Design review of a minibinder against Immunity protein 53

The target was Immunity protein 53 of a polymorphic toxin system, from Pseudonocardiaceae.

Target sequence: MVVLMDTVGGFLDLLGIPADKYAIGGETHERWCLTAEDDGTWHVFWSERGSRFDEVPFAREEDACIHLIGRFAVQQLTQGLLQARQN

Starting binder: LSGMSPPEQIRFISKAQKQVVELSKDPEYKELAYLTLLTAVQYLARMFDEVGNPDLKAQAIDIYDKQKTVESAGKALKKLLRKAKAAYGVPQN

All structures were predicted, and every outcome was computed from them rather than measured.

The first trial applied Pro27→Glu/Tyr34→Phe to the starting binder, the initial reference. Pro27 had no steady contact, while Tyr34 lay against target Met1. The variant was predicted to bind more loosely. Neither new residue held a contact, so the tyrosine hydroxyl may have helped position the ring, although the glutamate could also have contributed.

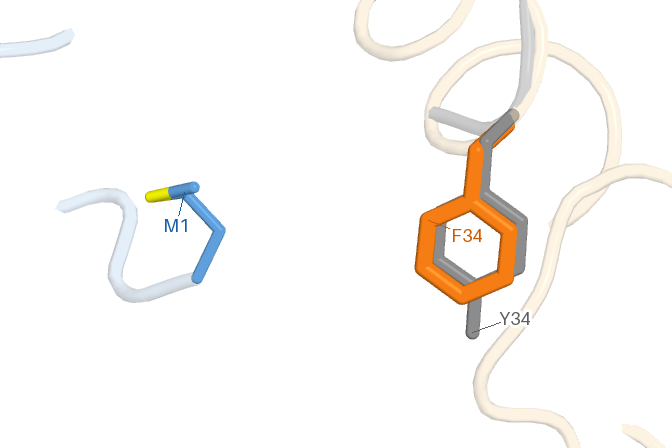
Tyr34→Phe beside target Met1, with the old side chain gray, the new one orange and target residues blue. In every panel, a dashed line is a polar contact in that particular model; the text counts only contacts that most of the models share.

Trial 2 made Glu31→Pro/Gln42→Met. Glu31 touched target Met1 and Phe11; Gln42 touched target Phe58 and hydrogen-bonded to His67 and the Asp63 backbone. Computed against the reference, the change was strongly negative for binding. Pro31 kept its partners, but Met42 had none, and binder Tyr43 left target His67. Lost hydrogen bonds and proline strain in the second helix were both plausible causes.

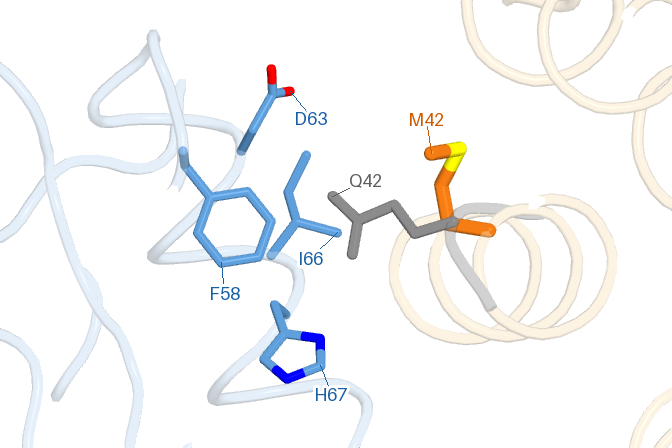
Gln42→Met with target Phe58, Asp63, Ile66 and His67.

In trial 3, Phe12→His/Glu31→Lys replaced a ring resting on target Val74 and Thr78, and the glutamate beside target Met1 and Phe11. According to the prediction, the variant bound far worse. His12 retained only Thr78 and Lys31 only Met1, suggesting poorer coverage of two hydrophobic patches.

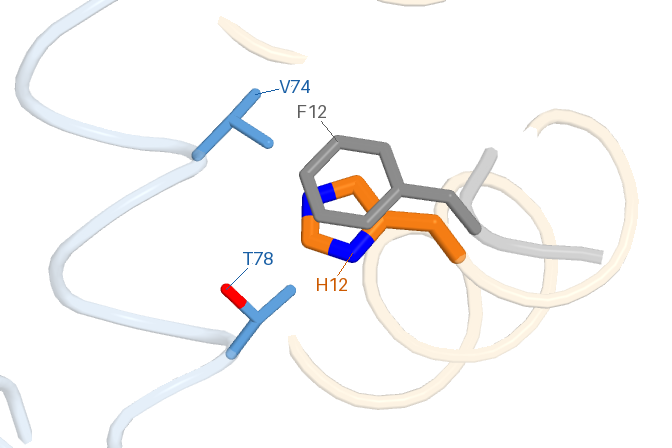
Phe12→His with target Val74 and Thr78.

Trial 4 introduced Ala16→Val/Lys18→Asn in the first helix. Ala16 only grazed target Val74, and Lys18 had no steady partner. The modelled variant engaged the target more strongly and became the reference. Val16 settled against Val74, while Asn18 remained uninvolved. Binder Leu23 gained target Gln83 as binder Glu28 loosened from target Leu14. Valine probably filled a small hydrophobic gap, though the mutations were never separated.

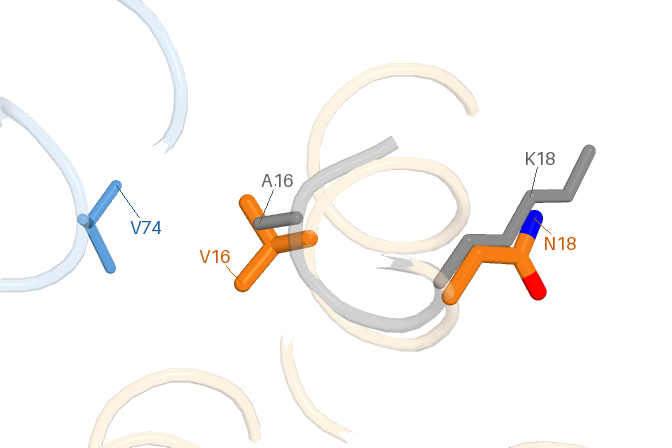
Ala16→Val/Lys18→Asn with target Val74.

Trial 5 tested Arg11→Glu/Lys15→Ala, at positions without steady target contacts. The complex was predicted to form far less readily. The binder shifted: Ala15 brushed target Met1, binder Gln19 lost target Leu77, and binder Glu31 lost Met1. Direct contacts did not explain the shift, but the more negative charge may have mattered against an acidic target.

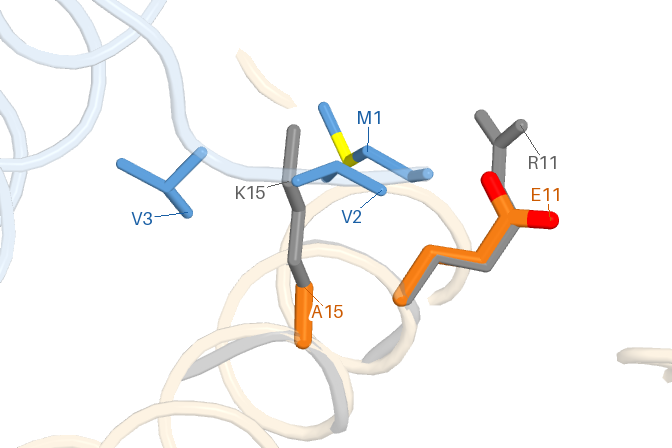
Arg11→Glu/Lys15→Ala near target Met1, Val2 and Val3, with the binders superimposed.

In trial 6, Asp26→Thr/Thr36→Ser altered a loop residue touching target Ala84 and a helical residue touching target Ala73. The predicted effect on binding was a large reduction. No reliable placement of the binder emerged, leaving no new contacts to read. Serine lacked a methyl group that may have fitted against Ala73, and threonine may have disturbed the loop.

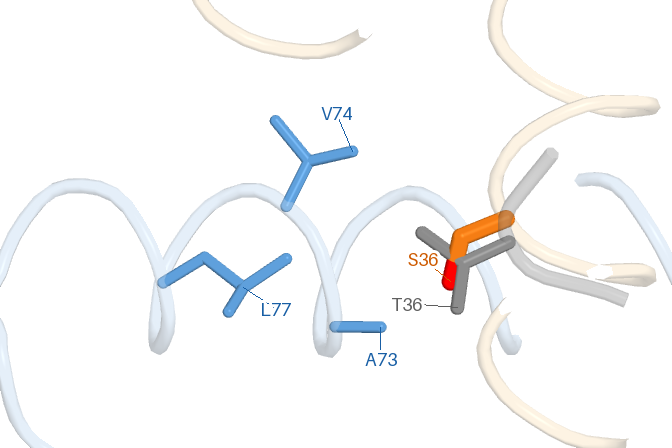
Thr36→Ser with target Ala73, Val74 and Leu77.

Trial 7 made Val16→Leu/Leu32→Phe. Val16 sat against target Val74, and Leu32 against target Leu14 and Leu15. The prediction pointed to much looser binding, with an uncertain pose. Both replacements were hydrophobic but larger, so crowding at either site was a reasonable inference.

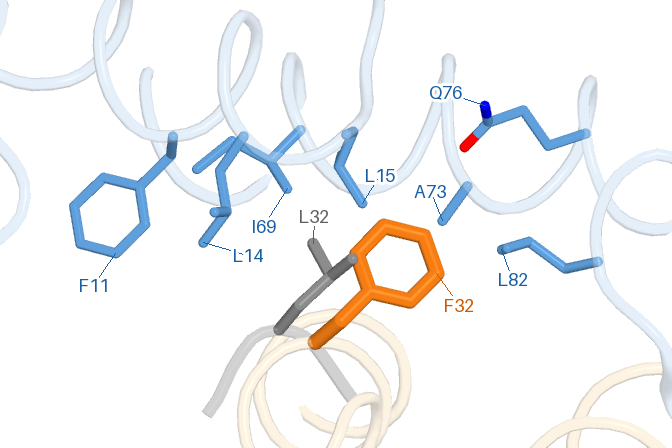
Leu32→Phe among target Phe11, Leu14, Leu15, Ile69 and Ala73.

Trial 8 combined Tyr29→Met/Glu31→Ser. Tyr29 spanned target Leu14 and Leu82, while Glu31 met target Met1 and Phe11. The computed outcome was strongly negative. Met29 made no lasting contact and Ser31 reached only Met1, although binder Leu32 picked up Leu82. A flexible chain and a short polar one probably left hydrophobic surface uncovered.

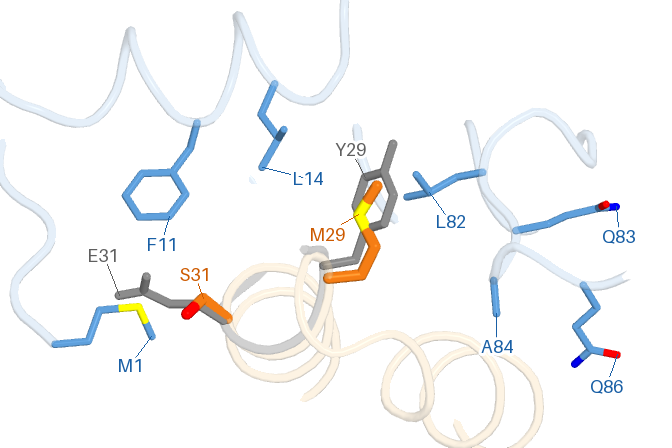
Tyr29→Met/Glu31→Ser with target Met1, Phe11, Leu14 and Leu82.

In trial 9, Gln19→Asn/Gln42→Ser changed two hydrogen-bonding residues. Gln19 lay on target Leu77 and bonded to its backbone, while Gln42 engaged target Phe58, Asp63 and His67. According to the model, the variant bound far worse. Asn19 still touched Leu77 without the bond, Ser42 lost every partner, and other contacts rearranged. The shorter side chains apparently could not reach their hydrogen-bond partners.

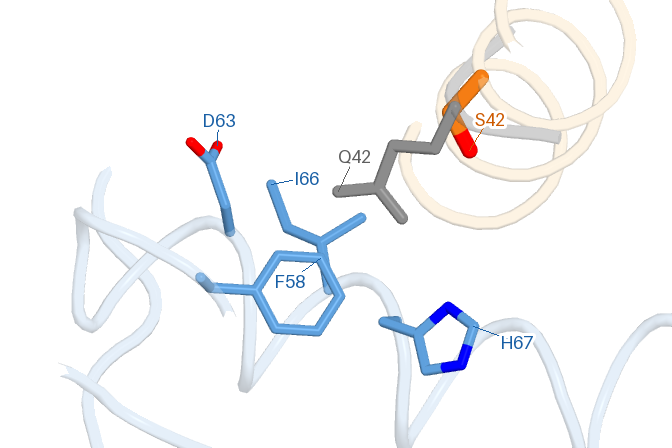
Gln42→Ser with target Phe58, Asp63, Ile66 and His67.

Trial 10 introduced Glu28→Ser/Tyr29→Gln. Glu28 skimmed target Leu14, and Tyr29 covered target Leu14 and Leu82. The variant was predicted to engage the target far less strongly and had no dependable pose. As in trial 8, losing the aromatic ring between the two leucines was a suspect, though it was never tested alone.

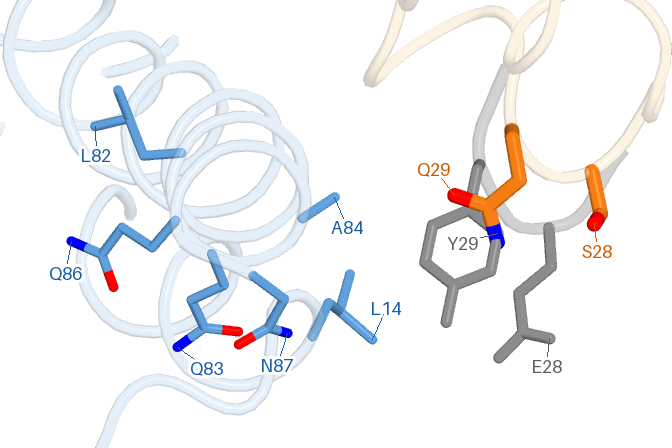
Glu28→Ser/Tyr29→Gln with target Leu14, Leu82, Gln83 and Ala84.

Trial 11 made Glu31→Phe/Thr39→His. Glu31 touched target Met1 and Phe11; Thr39 lay on target Gly70 and hydrogen-bonded to the Ile66 backbone. The complex was predicted to form more readily, and this variant became the reference. Phe31 added target Val3, while His39 gave up the hydrogen bond and spread across target His67, Gly70 and Arg71. Binder Glu28 gained a salt bridge to target Arg85, whereas binder Gln42 lost target Phe58 and His67. Phenylalanine likely suited the hydrophobic patch, and glycine's lack of a side chain probably left room for histidine. Neither mutation could be credited alone.

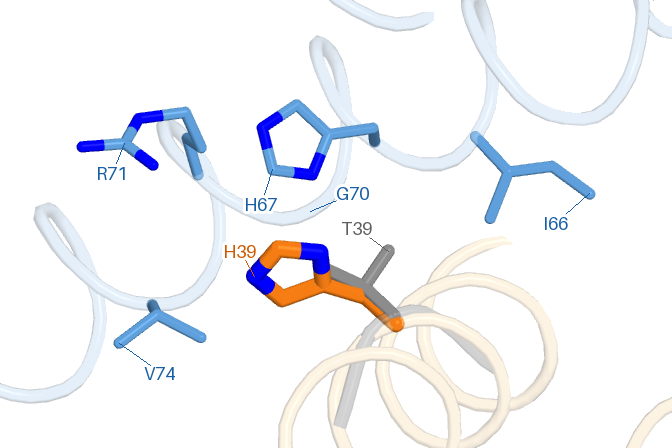
Thr39→His with target Ile66, His67, Gly70 and Arg71.

In trial 12, Val16→Gln/Leu23→Ile replaced residues resting on target Val74 and on target Leu82 and Gln83, respectively. The predicted effect was a reduction in binding. Gln16 made only glancing contact with Val74. Ile23 added target Leu77 and Ala84, but binder Gln19 and Asp26 lost their hydrogen bonds to the backbone of target Leu77 and Arg85. The extra packing apparently did not offset these losses.

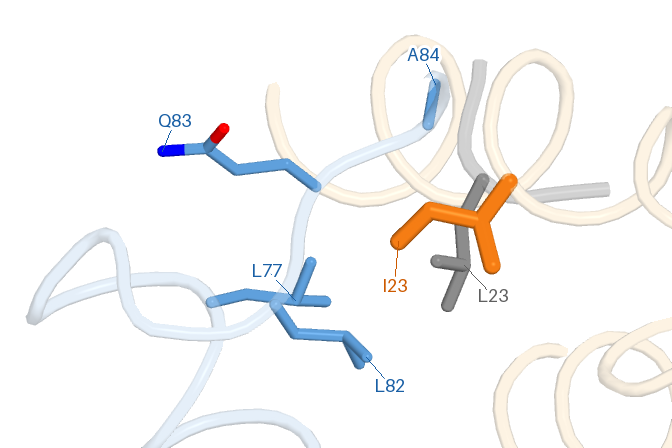
Leu23→Ile with target Leu77, Leu82, Gln83 and Ala84.

Trial 13 tested Gln19→Met/His39→Thr. Gln19 bonded to the backbone of target Leu77, and His39 covered target His67, Gly70 and Arg71. Binding was predicted to be much looser. Met19 touched target Leu77 and Thr78 without a hydrogen bond. Thr39 resumed its original contacts, and binder Gln42 and Tyr43 regained target His67. The missing amide at 19, the missing ring at 39, or both probably outweighed that recovery.

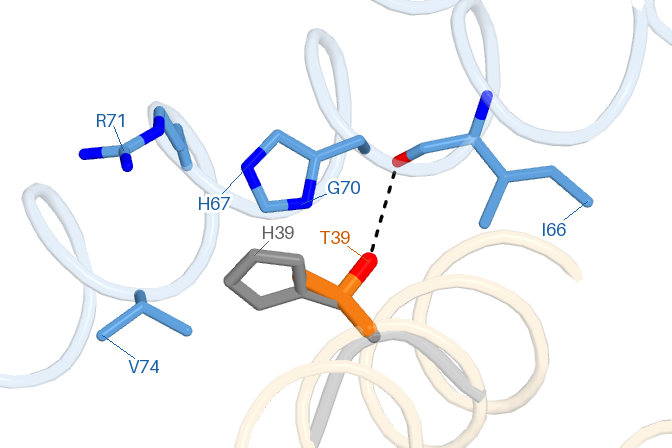
His39→Thr with target Ile66, His67, Gly70 and Arg71.

Trial 14 introduced Leu23→Gln/Leu32→Trp. Leu23 met target Leu82 and Gln83, while Leu32 met target Leu14 and Leu15. The computed result was strongly negative for binding, and the binder could not be placed with confidence. Tryptophan may have crowded position 32, as suspected for phenylalanine, while glutamine brought polarity to a partly hydrophobic site.

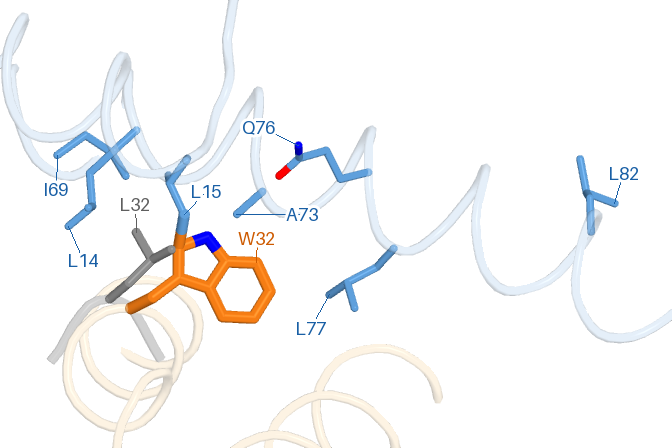
Leu32→Trp among target Leu14, Leu15, Ile69 and Ala73.

In trial 15, Gln19→Met/Asp26→Trp changed the hydrogen-bond partners of the target backbone at Leu77 and Arg85; Asp26 also touched target Ala84. The prediction had the variant binding far worse, with no trustworthy pose. Neither new side chain was a close chemical match, and tryptophan may have been too bulky for the loop.

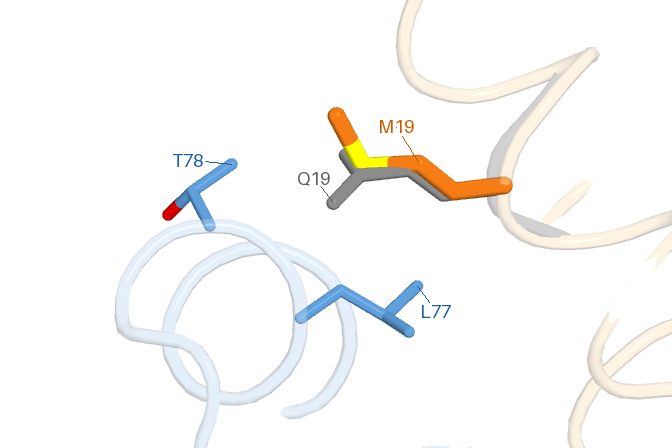
Gln19→Met with target Leu77 and Thr78, the variant overlaid on the reference.

Trial 16 made Gln42→Phe/Asp65→Ser. Gln42 hydrogen-bonded to the backbone of target Asp63, while Asp65, in the binder's third helix, had no steady contact. The modelled variant engaged the target far less strongly, and its position was unresolved. Like methionine and serine before it, phenylalanine lacked the long-reaching amide, a plausible shared cause.

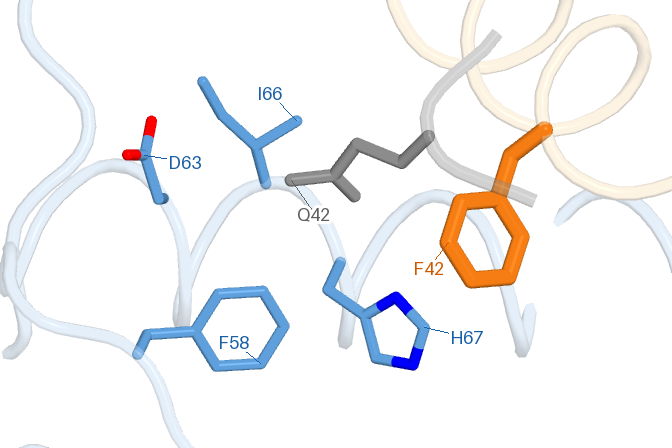
Gln42→Phe with target Phe58, Asp63, Ile66 and His67.

Trial 17 combined Glu22→Tyr/Leu23→Ile. Glu22 brushed target Ala84, and Leu23 lay against target Leu82 and Gln83. The complex was predicted to form less readily. Tyr22 found no partner, Ile23 traded Gln83 for target Leu77, and binder Asp26 lost target Ala84 and Arg85. Both isoleucine variants broke these loop contacts, suggesting that branching close to the backbone altered the local fit.

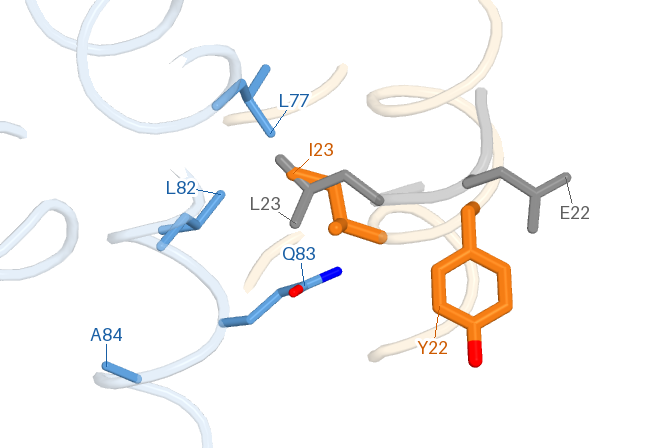
Glu22→Tyr/Leu23→Ile with target Leu77, Leu82, Gln83 and Ala84.

The best design came from trial 11 and carried Ala16→Val/Lys18→Asn/Glu31→Phe/Thr39→His. It was predicted to bind far better than the start, with a confidently modelled interface.

Final binder: LSGMSPPEQIRFISKVQNQVVELSKDPEYKFLAYLTLLHAVQYLARMFDEVGNPDLKAQAIDIYDKQKTVESAGKALKKLLRKAKAAYGVPQN

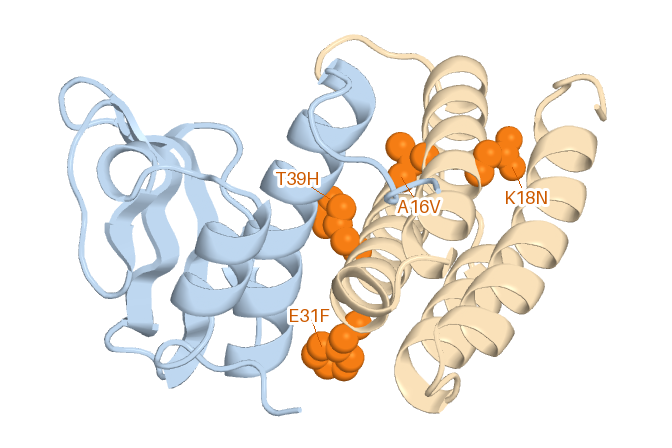
The final complex, with the target pale blue, the binder pale orange and side chains differing from the start as orange spheres.

Although mutations were only tested in pairs, the predictions favored a closely fitted hydrophobic core on the binder's second helix: Tyr29 across target Leu14 and Leu82, Phe31 over target Met1, Val3 and Phe11, Leu32 against target Leu14 and Leu15, and Thr36 against target Ala73. A histidine ring at 39 suited the surface around target Gly70. On the first helix, they favored Phe12 and a compact Val16 against target Val74, with Leu23 beside target Leu82.

Around that core, the favored design used binder Gln19, Asp26 and Gln42 to bond to the target backbone at Leu77, Arg85 and Asp63, and binder Glu28 to pair with target Arg85. Binder Leu35, Leu38, Arg46 and Tyr64 also contributed contacts but were never varied. The predictions argued against aromatics at 32, isoleucine at 23, losing the ring at 29, and shortening or removing the amides at 19 and 42. They also favored leaving binder Arg11 and Lys15 in place, although neither touched the target steadily.